# Reading the interface of a minibinder against a peptidoglycan binding-like protein

The surface this binder covers is built from helices, a short stretch of strand and the loops around them. It belongs to a peptidoglycan binding-like domain-containing protein from Acidobacteriota, and the binder is a helical miniprotein of 81 residues.

Target sequence: MARLQEFNGFTQVNLHASVGENGVNAKNDVIAVQALMRYGLNWRRSWADVQLPEPNGVMGPKTAALIRRFQQELRKSAGRGVIVDGRIDPAKGIRPSGRRAMWTILMLNTAAVETFLLSGSQGTSYIAEISKQYPAFKAAISSNGLGTLDLELEGSAPGVGTLGLSLE

Starting binder sequence: QADFIRRMRKKVKGSMPPVLFPLFLNFFFYYAAARNGFISKDDALEYFEERRERAENVKNKEIKKLLLEMFEEFEKELKSQ

Structure prediction before any mutation:
Amino acid sequence: MARLQEFNGFTQVNLHASVGENGVNAKNDVIAVQALMRYGLNWRRSWADVQLPEPNGVMGPKTAALIRRFQQELRKSAGRGVIVDGRIDPAKGIRPSGRRAMWTILMLNTAAVETFLLSGSQGTSYIAEISKQYPAFKAAISSNGLGTLDLELEGSAPGVGTLGLSLE
Amino acid sequence: QADFIRRMRKKVKGSMPPVLFPLFLNFFFYYAAARNGFISKDDALEYFEERRERAENVKNKEIKKLLLEMFEEFEKELKSQ
């Protein structure tokens, strides 16, 4: 099951297991990725050359290639902080782009939030809007267990890319 | 830098709608990447400028204002380094 996780009053979509090339590709995790990508990216000019798959939970070569493409686009703007491996892993925390690459799943949530804000929606959240547009997504995230994401800190002292981000 | 972090923490705790947190954290990621040399300052500033241009199209006036203020704070802090 894909998961809802909270950070400082904000709820985001996370995965239970990996999606993409060499991923576990559980049906509901694949649905969550497909819905986030379609909602967050389908309107963008840089994605006008492809039709993003409907959220059906089937990991095929097209979905895998589009995950890799999303990572490639992120790498253009974020450089070495993004790994292009065609796989989206569950986020284990909020990374301030330190010793480890950014979590692709969190960047998908960011893309969806941008879409929500630009849409002028009167809805309460981007998750509610995606659930309205994609009933399969609503079902994929309806599992129990609102989790919490914490900042990933390297030891007790700041390292390269680690911020003393103390938002709580 | 410590003053910047303190100001941003107060803004998040007191006035920032939670829906903006993913964008706020993403800007922190780019700011941190530039400060630590993973990308150039110019690359980070270009990223912020692109997002500012998108924010001009946000319909909700209060959300737009908060976004534009956030971009200005990050740009100012990055340029001061």
């Amino acid at each position: 099951m894909a998961r809802l996780q909270e950070f400082n009053g904000f709820t985001q979509v996370n995965l239970h297991a990996s999606v993409g090339e060499n991923g576990v590709n559980a049906k509901n995790d694949v649905i969550a990725v497909q819905a986030l990508m379609r909602y967050g990216l389908n309107w963008r000019r840089s994605w006008a050359d492809v039709q993003l798959p409907e959220p059906n939970g089937v990991m095929g070569p097209k979905t895998a290639a589009l995950i890799r493409r999303f990572q490639q686009e992120l790498r253009k703007s974020a450089g070495r902080g993004v790994i292009v491996d065609g796989r989206i892993d569950p986020a284990k925390g909020i990374r301030p782009s330190g010793r480890r690459a950014m979590w692709t799943i969190l960047m998908l949530n960011t893309a969806a939030v941008e879409t929500f804000l630009l849409s002028g929606s009167q809805g309460t959240s981007y998750i509610a809007e995606i659930s309205k547009q994609y009933p399969a997504f609503k079902a994929a995230i309806s599992s129990n267990g609102l989790g919490t994401l914490d900042l990933e800190l390297e030891g007790s002292a700041p390292g390269v890319g680690t911020l003393g981000l103390s938002l709580e | 830098q410590a003053d910047f972090i303190r100001r941003m923490r107060k803004k998040v705790k007191g006035s920032m709608p939670p829906v903006l947190f993913p964008l706020f954290l993403n800007f922190f990621f780019y700011y941190a990447a530039a400060r630590n040399g993973f990308i150039s300052k110019d690359d980070a500033l270009e990223y912020f400028e692109e997002r500012r241009e998108r924010a001009e199209n946000v319909k909700n006036k209060e959300i737009k204002k908060l976004l534009l203020e956030m971009f200005e704070e990050f740009e100012k802090e990055l340029k001061s380094q």

All structures and effects described here come from computation, and none was measured in an experiment. Each mutant is made from the best design so far, which I call the parent, and is compared with it. Swaps always refer to the binder.

## L20W, V58A and K59M

This mutant enlarges Leu20 in helix 2, trims the loop residue Val58 and removes the charge from Lys59. The starting design has no reliable placement on the target, so the old residues have no contacts to describe.

Computed binding goes down. The mutant cannot be placed reliably either, which leaves no structural explanation, and the starting design remains the parent.

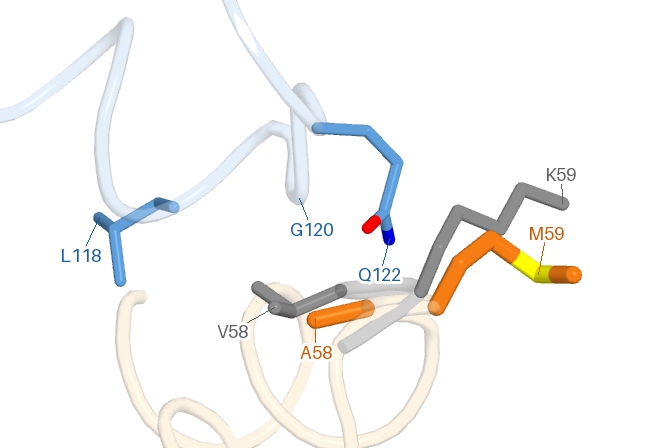
K59M and V58A near target Leu118, Gly120 and Gln122, with the old binder overlaid on the new pose, old side chains in gray, new ones in orange and target residues in blue. The close-ups each come from a single predicted structure, whose polar contacts are dashed; the discussion ignores those that don't recur across predictions.

## F21Y and A32L

Both swaps are in helix 2, where Phe21 gains a hydroxyl and Ala32 becomes a larger hydrophobe. Neither old residue has a known partner.

The pair is predicted to destabilize the complex and is dropped. With the binding mode still uncertain, neither swap can be singled out.

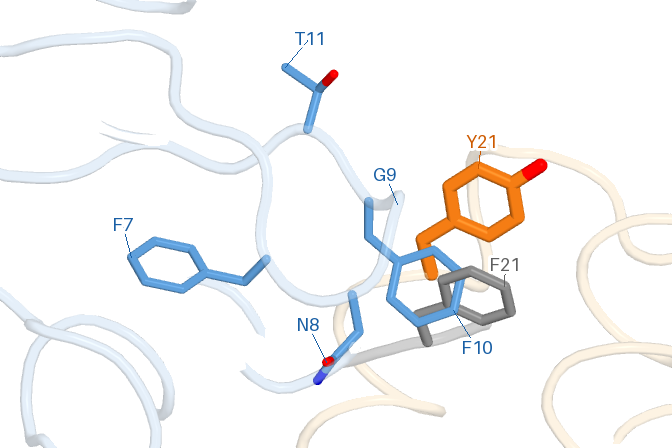
F21Y beside the target stretch from Phe7 to Thr11.

## Q1E, F21N, N26D and R51Y

Here Gln1 at the N-terminus and Asn26 in helix 2 become acidic, Phe21 gives up its ring for an amide, and Arg51 in helix 3 becomes aromatic. Their contacts in the parent are undefined.

Again the prediction is for weaker binding. No trustworthy pose emerges to say why, and the parent stays.

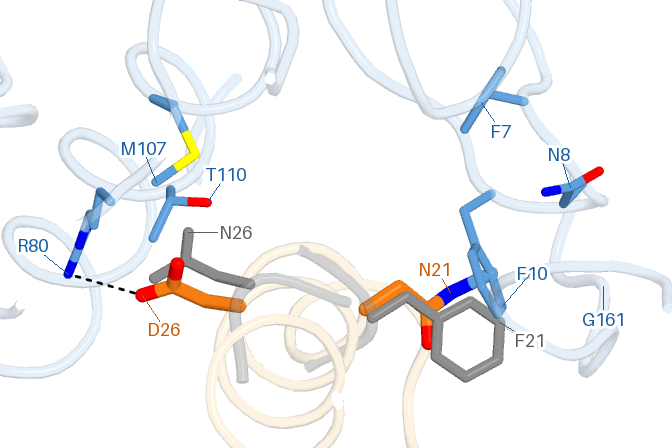
F21N and N26D with target residues including Asn8, Phe10, Met107 and Thr110.

## L23K and N36D

Helix 2 receives a positive charge in place of Leu23 and a negative one in place of Asn36, neither of which has an assigned contact.

Computed binding falls, so both swaps are discarded. The binder still lacks a well-defined position on the target.

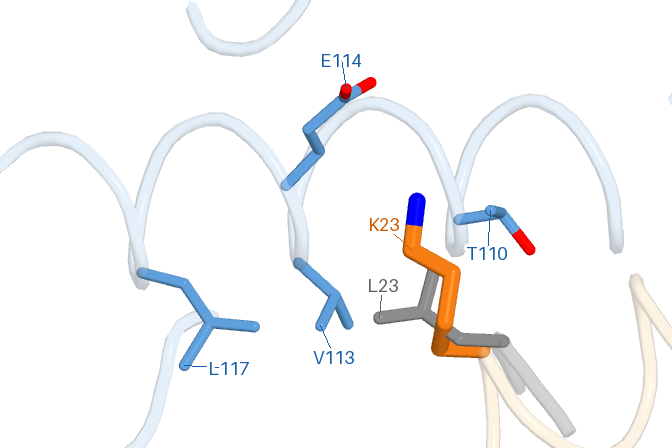
L23K near target Thr110, Val113, Glu114 and Leu117.

## P18W and V58F

Large aromatics replace Pro18 in helix 2 and Val58 in the loop. As before, what the old residues touch is unknown.

This mutant is also predicted to destabilize the complex and is set aside. The added hydrophobic surface does not produce a credible pose.

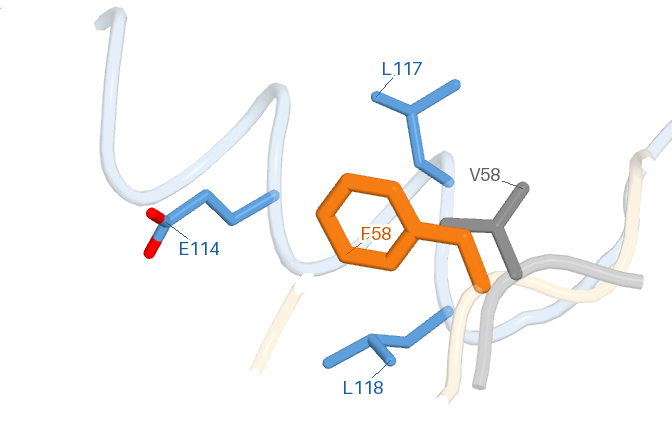
V58F near target Glu114, Leu117 and Leu118.

## A32E

A lone swap replaces the methyl group of Ala32, which has no defined partner, with a longer acidic side chain.

Computed binding goes up, and A32E joins the parent. The binder now has a reliable pose, in which Glu32 forms a salt bridge with target Arg95. A reasonable inference is that a charge here favors one orientation of helix 2. Leucine did not achieve that at the same position, although it came paired with F21Y.

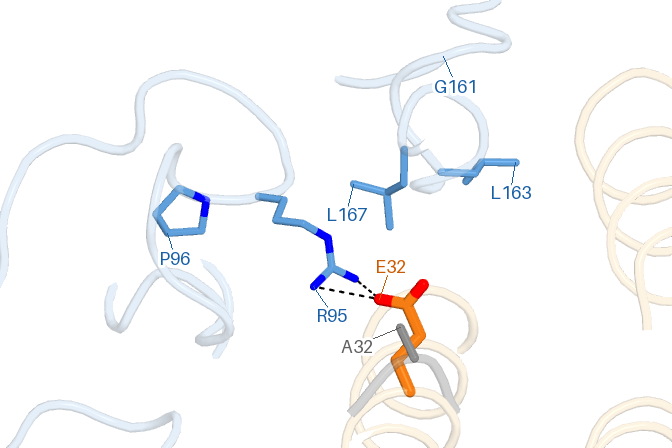
A32E with target Arg95, Pro96, Gly161, Leu163 and Leu167.

## R9Y and E32R

Arg9 in helix 1, which has no persistent target contact, becomes tyrosine. Glu32, the partner of target Arg95, has its charge reversed.

Predicted binding is essentially unchanged, and the parent is kept. The salt bridge disappears and Arg32 only grazes target Leu167, but Tyr9 lies against target Leu153 and Val160, and binder Leu25 picks up target Leu151. The new packing may offset the lost ion pair, or the ion pair may matter less than having a long polar residue at position 32. This mutant cannot separate those readings.

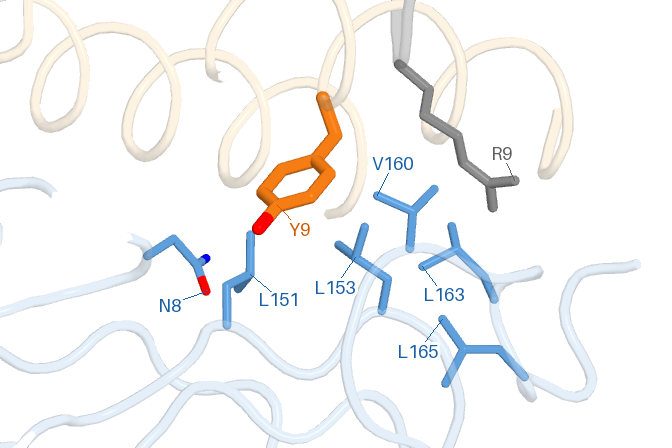
R9Y among target residues including Leu151, Leu153 and Val160.

## V19I and K59P

Val19 in helix 2 rests on target Phe116 and Leu117, and the swap lengthens it by one carbon. Lys59, which lies against target Gly120, becomes proline.

Together they are predicted to stabilize the complex, and both carry forward. Ile19 keeps the old partners and also reaches target Phe10, while Pro59 adds target Leu118. The pose shifts, taking binder Phe21 off target Phe10 and binder Pro22 and Leu23 off target Val113. Better filling of this hydrophobic patch and a stiffer loop are both plausible causes.

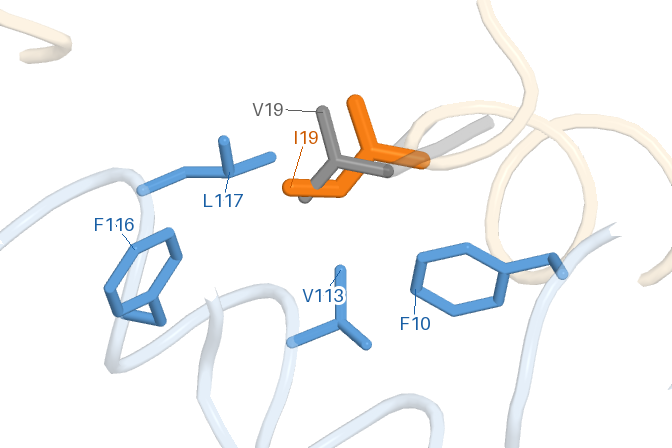
V19I against target Phe10, Val113, Phe116 and Leu117.

## M8P, L23W and R54H

In the parent, Met8 of helix 1 brushes target Leu163, and Leu23 sits on target Thr110. Arg54 of helix 3 forms a salt bridge with target Glu114 and leans on target Leu118, though it is close to the like charge of target Arg44.

Computed binding drops steeply, and the mutant is rejected. It no longer has a reliable pose. Proline could break helix 1, tryptophan could crowd the interface, and the shorter, mostly neutral histidine is a poor substitute in a salt bridge. Any of these could contribute.

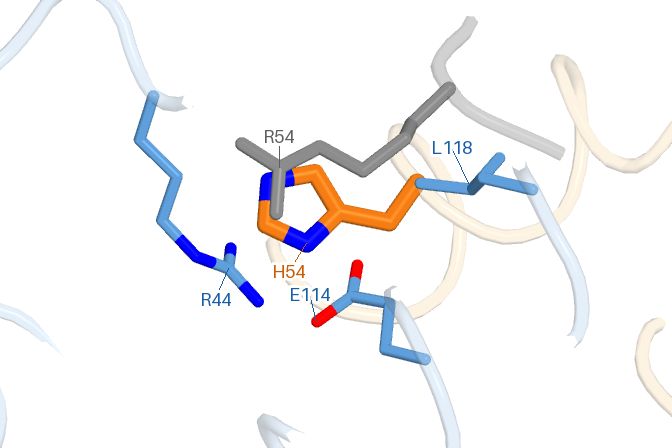
R54H with target Arg44, Glu114 and Leu118.

## F28T

Phe28 in helix 2 makes no lasting contact with the target and is replaced by the small, polar threonine.

The computed effect is neutral, so the parent keeps phenylalanine. Thr28 just reaches target Arg95, while binder Phe29 trades target Ile94 and Arg95 for Ala78 and Val82. The ring at position 28 appears dispensable in this parent.

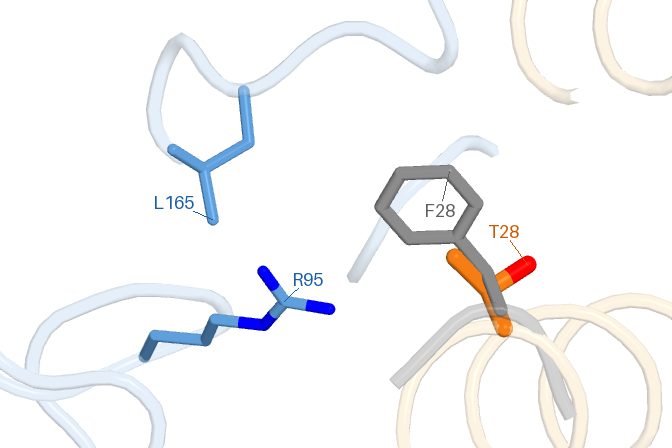
F28T near target Arg95 and Leu165.

## V12F and A33Q

Val12 in helix 1 has no regular partner, and Ala33 in helix 2 only skims target Ala78. Both become larger.

Predicted binding improves, making this the new parent. Phe12 still has no steady contact, but Gln33 hydrogen-bonds to the backbone of target Gly81. An amide on a longer side chain suits exposed loop backbone, so that bond is a likely contributor. Other contacts rearrange too, with binder Asn26 meeting target Thr110, and an indirect effect of Phe12 remains possible.

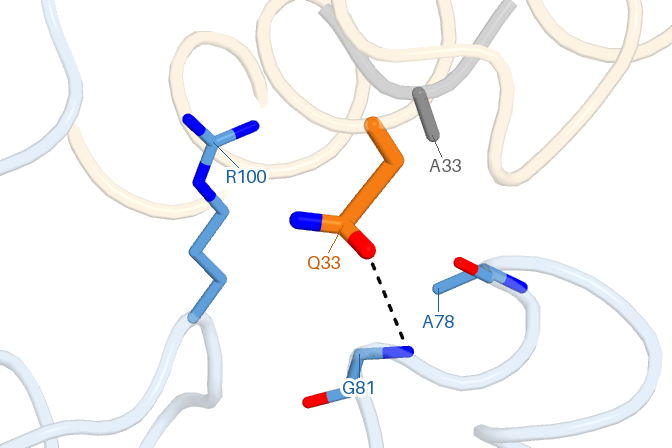
A33Q with target Ala78, Gly81 and Arg100.

## S15K, L25D, N36D and F38L

Ser15 in helix 1 has no stable contact, and Leu25 in helix 2 lightly touches target Met102, Leu151 and Leu153. Asn36 and the loop residue Phe38 both lie against target Arg100, with Asn36 also hydrogen-bonding to it.

The combination is predicted to stabilize the complex, and all four swaps are kept. In a shifted pose, Asp25 makes a backbone hydrogen bond to target Arg95, and binder Phe29 regains its packing on that arginine. Lys15 and Leu38 have only glancing contacts, with target Leu167 and Arg80 respectively, and Asp36 has no steady partner. Extra acid may suit this arginine-rich region, but the contacts do not clearly explain the gain.

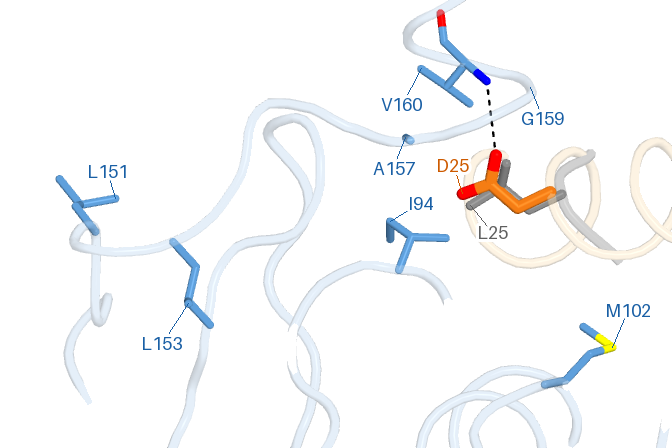
L25D with target residues including Ile94, Met102, Leu151 and Leu153.

## L20Y and R35W

Two helix 2 residues become aromatic: Leu20, which is in marginal contact with target Leu117, and Arg35, which has no consistent partner.

The result is a large loss of computed binding, and the parent stands. Tyr20 does settle on target Leu117, while Trp35 finds nothing. The binder moves, bringing its Glu50 to target Trp43 and Arg45 and pulling helix 1 off target Leu163. The extra bulk may favor a poorer overall fit despite the closer local contact.

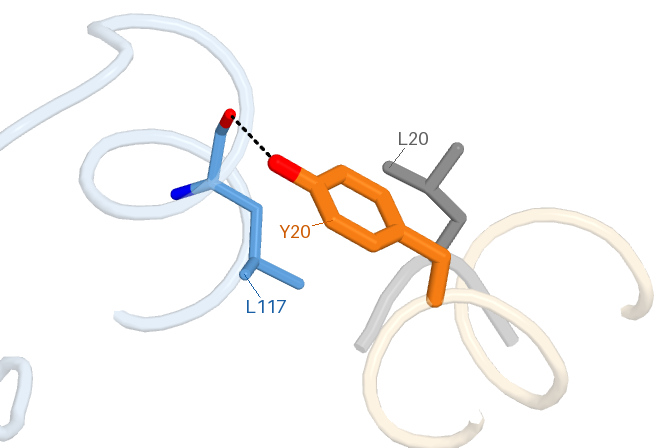
L20Y beside target Leu117, with the old binder superimposed on the new pose.

## Q1E, D43T and V58I

Neither Gln1 nor the helix 3 residue Asp43 has a steady contact with the target. Val58 rests on target Leu117.

Computed binding rises, and the three swaps enter the parent. Ile58 spans target Leu117 and Leu118, Thr43 meets target Ser77, and Glu1 stays free. A modest increase in aliphatic size seems to suit the leucine patch, whereas alanine and phenylalanine at position 58 were in losing mutants. None of those swaps was tested alone. Helix 1 also leaves target Leu163 here, so that loss alone probably does not explain the previous result.

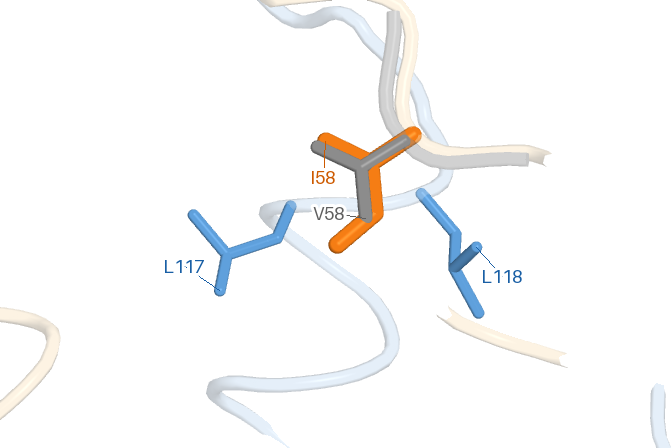
V58I against target Leu117 and Leu118.

## F29G

Phe29 in helix 2 nestles among target Gly81, Arg95, Arg100, Ala101 and Met102. Glycine removes its side chain entirely.

This single swap is predicted to destabilize the complex severely and is not kept. Gly29 retains only a faint contact with target Arg95. Hydrogen bonds are also lost from binder Asn26 to target Thr110 and from binder Gln33 to the backbone of target Ala78, its partner in this parent. The ring probably anchors this part of the helix, and glycine may additionally loosen the helix itself.

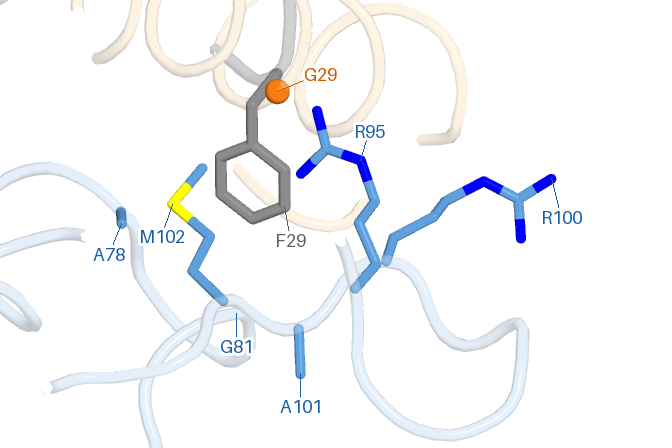
F29G amid target Ala78, Gly81, Arg95, Arg100, Ala101 and Met102.

## F21L, D25P, F29A and R51Y

Phe21 covers target Gly9 and Phe10, and Asp25 hydrogen-bonds with target Asn8 and Arg95. Phe29 occupies the site just described, while Arg51 scarcely reaches target Glu114.

Predicted binding is far weaker, so the parent is unchanged. Leu21 holds only target Phe10, Ala29 holds only target Met102, and Pro25 loses the hydrogen bonds. Tyr51 gains a hydrogen bond to target Glu114 in the shifted pose. Loss of the Phe29 ring is a likely cause given the glycine result, though proline within helix 2 could be costly too.

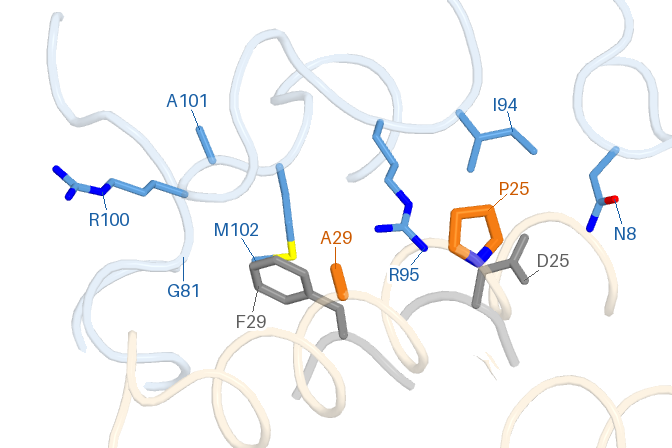
F29A and D25P with target residues including Asn8, Ile94, Arg95, Arg100 and Met102.

## F21L, N26F and M70V

Phe21, on target Gly9 and Phe10, again becomes leucine. Asn26, which touches target Met107 and hydrogen-bonds to target Thr110, becomes phenylalanine. Met70 in helix 4, with no steady target contact, becomes valine.

Computed binding goes down, and the swaps are dropped. Phe26 contacts target Met102, Met107 and Thr110 but cannot make the hydrogen bond. Leu21 keeps only a weak hold, and binder Asp25 loses its backbone bond to target Arg95. The added packing apparently fails to repay these losses.

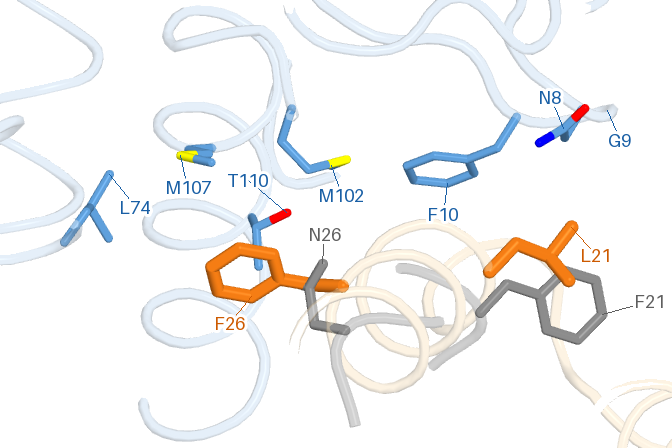
N26F and F21L with target residues including Gly9, Phe10, Met102, Met107 and Thr110.

## N26F, I39L and Y47F

The same swap of Asn26, the partner of target Met107 and Thr110, now comes with two conservative ones. The loop residue Ile39 sits on target Ala78, and Tyr47 in helix 3 grazes target Ser77.

These swaps are predicted to destabilize the complex, and the parent is retained. Phe26 lies against target Leu74, Met107 and Thr110, Leu39 keeps target Ala78, and Phe47 has no steady contact. As the pose shifts, binder Asp25 and Gln33 lose their bonds to target Arg95 and Ala78, and binder Thr43 leaves target Ser77. Both Phe26 mutants fare worse, which suggests that a ring here disturbs the nearby polar contacts, though neither isolates it.

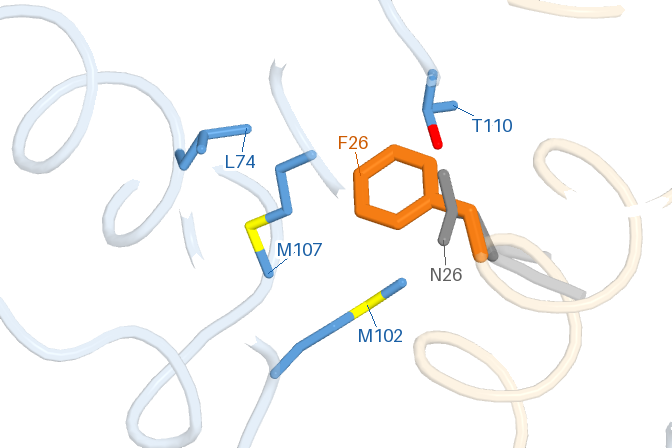
N26F among target Leu74, Met102, Met107 and Thr110.

## The best design and what the target favors

The best design is the parent established by Q1E, D43T and V58I, which also carries V12F, S15K, V19I, L25D, A32E, A33Q, N36D, F38L and K59P. Its computed binding is far better than that of the start, and its interface is predicted with confidence.

Final binder sequence: EADFIRRMRKKFKGKMPPILFPLFDNFFFYYEQARDGLISKDTALEYFEERRERAENIPNKEIKKLLLEMFEEFEKELKSQ

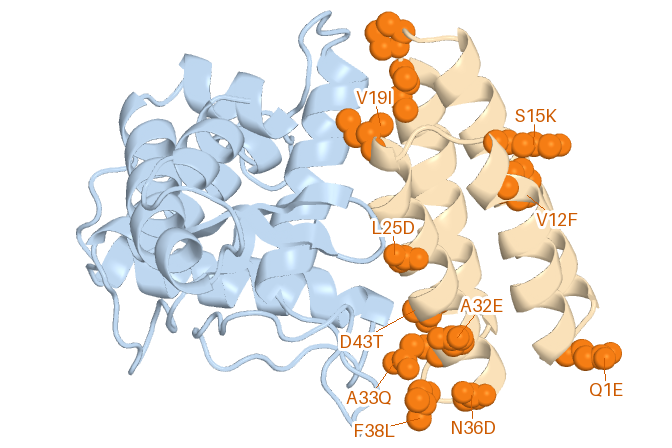
The whole final complex, with the target in pale blue, the binder in pale orange and side chains that differ from the start as orange spheres.

The predictions favor an interface carried mainly by binder helix 2. The clearest preference is for a large hydrophobic ring at position 29, set between target Arg95, Arg100 and Met102. Around it they favor polar side chains: binder Asp25, Asn26, Tyr30 and Gln33 hydrogen-bond to target Asn8, Thr110, Ser77 and the Ala78 backbone, respectively. Binder Glu32 and Asp36 pair with target Arg95 and Arg100 in the final model, although reversing the charge at 32 is tolerated alongside R9Y.

The target's hydrophobic patch, formed by Phe10, Val113, Phe116, Leu117 and Leu118, is best served in these models by medium-sized nonpolar residues, notably binder Ile19, Ile58 and Pro59. Binder Pro18, Phe21, Pro22 and Ile63 complete the cover, and binder Arg54 pairs with target Glu114 beside it.

The predictions argue most directly against stripping the side chain from position 29. With less certainty, because those swaps came in groups, they also disfavor proline at helical positions 8 and 25, replacing Phe21, and bulky aromatics at 20, 23 or 26.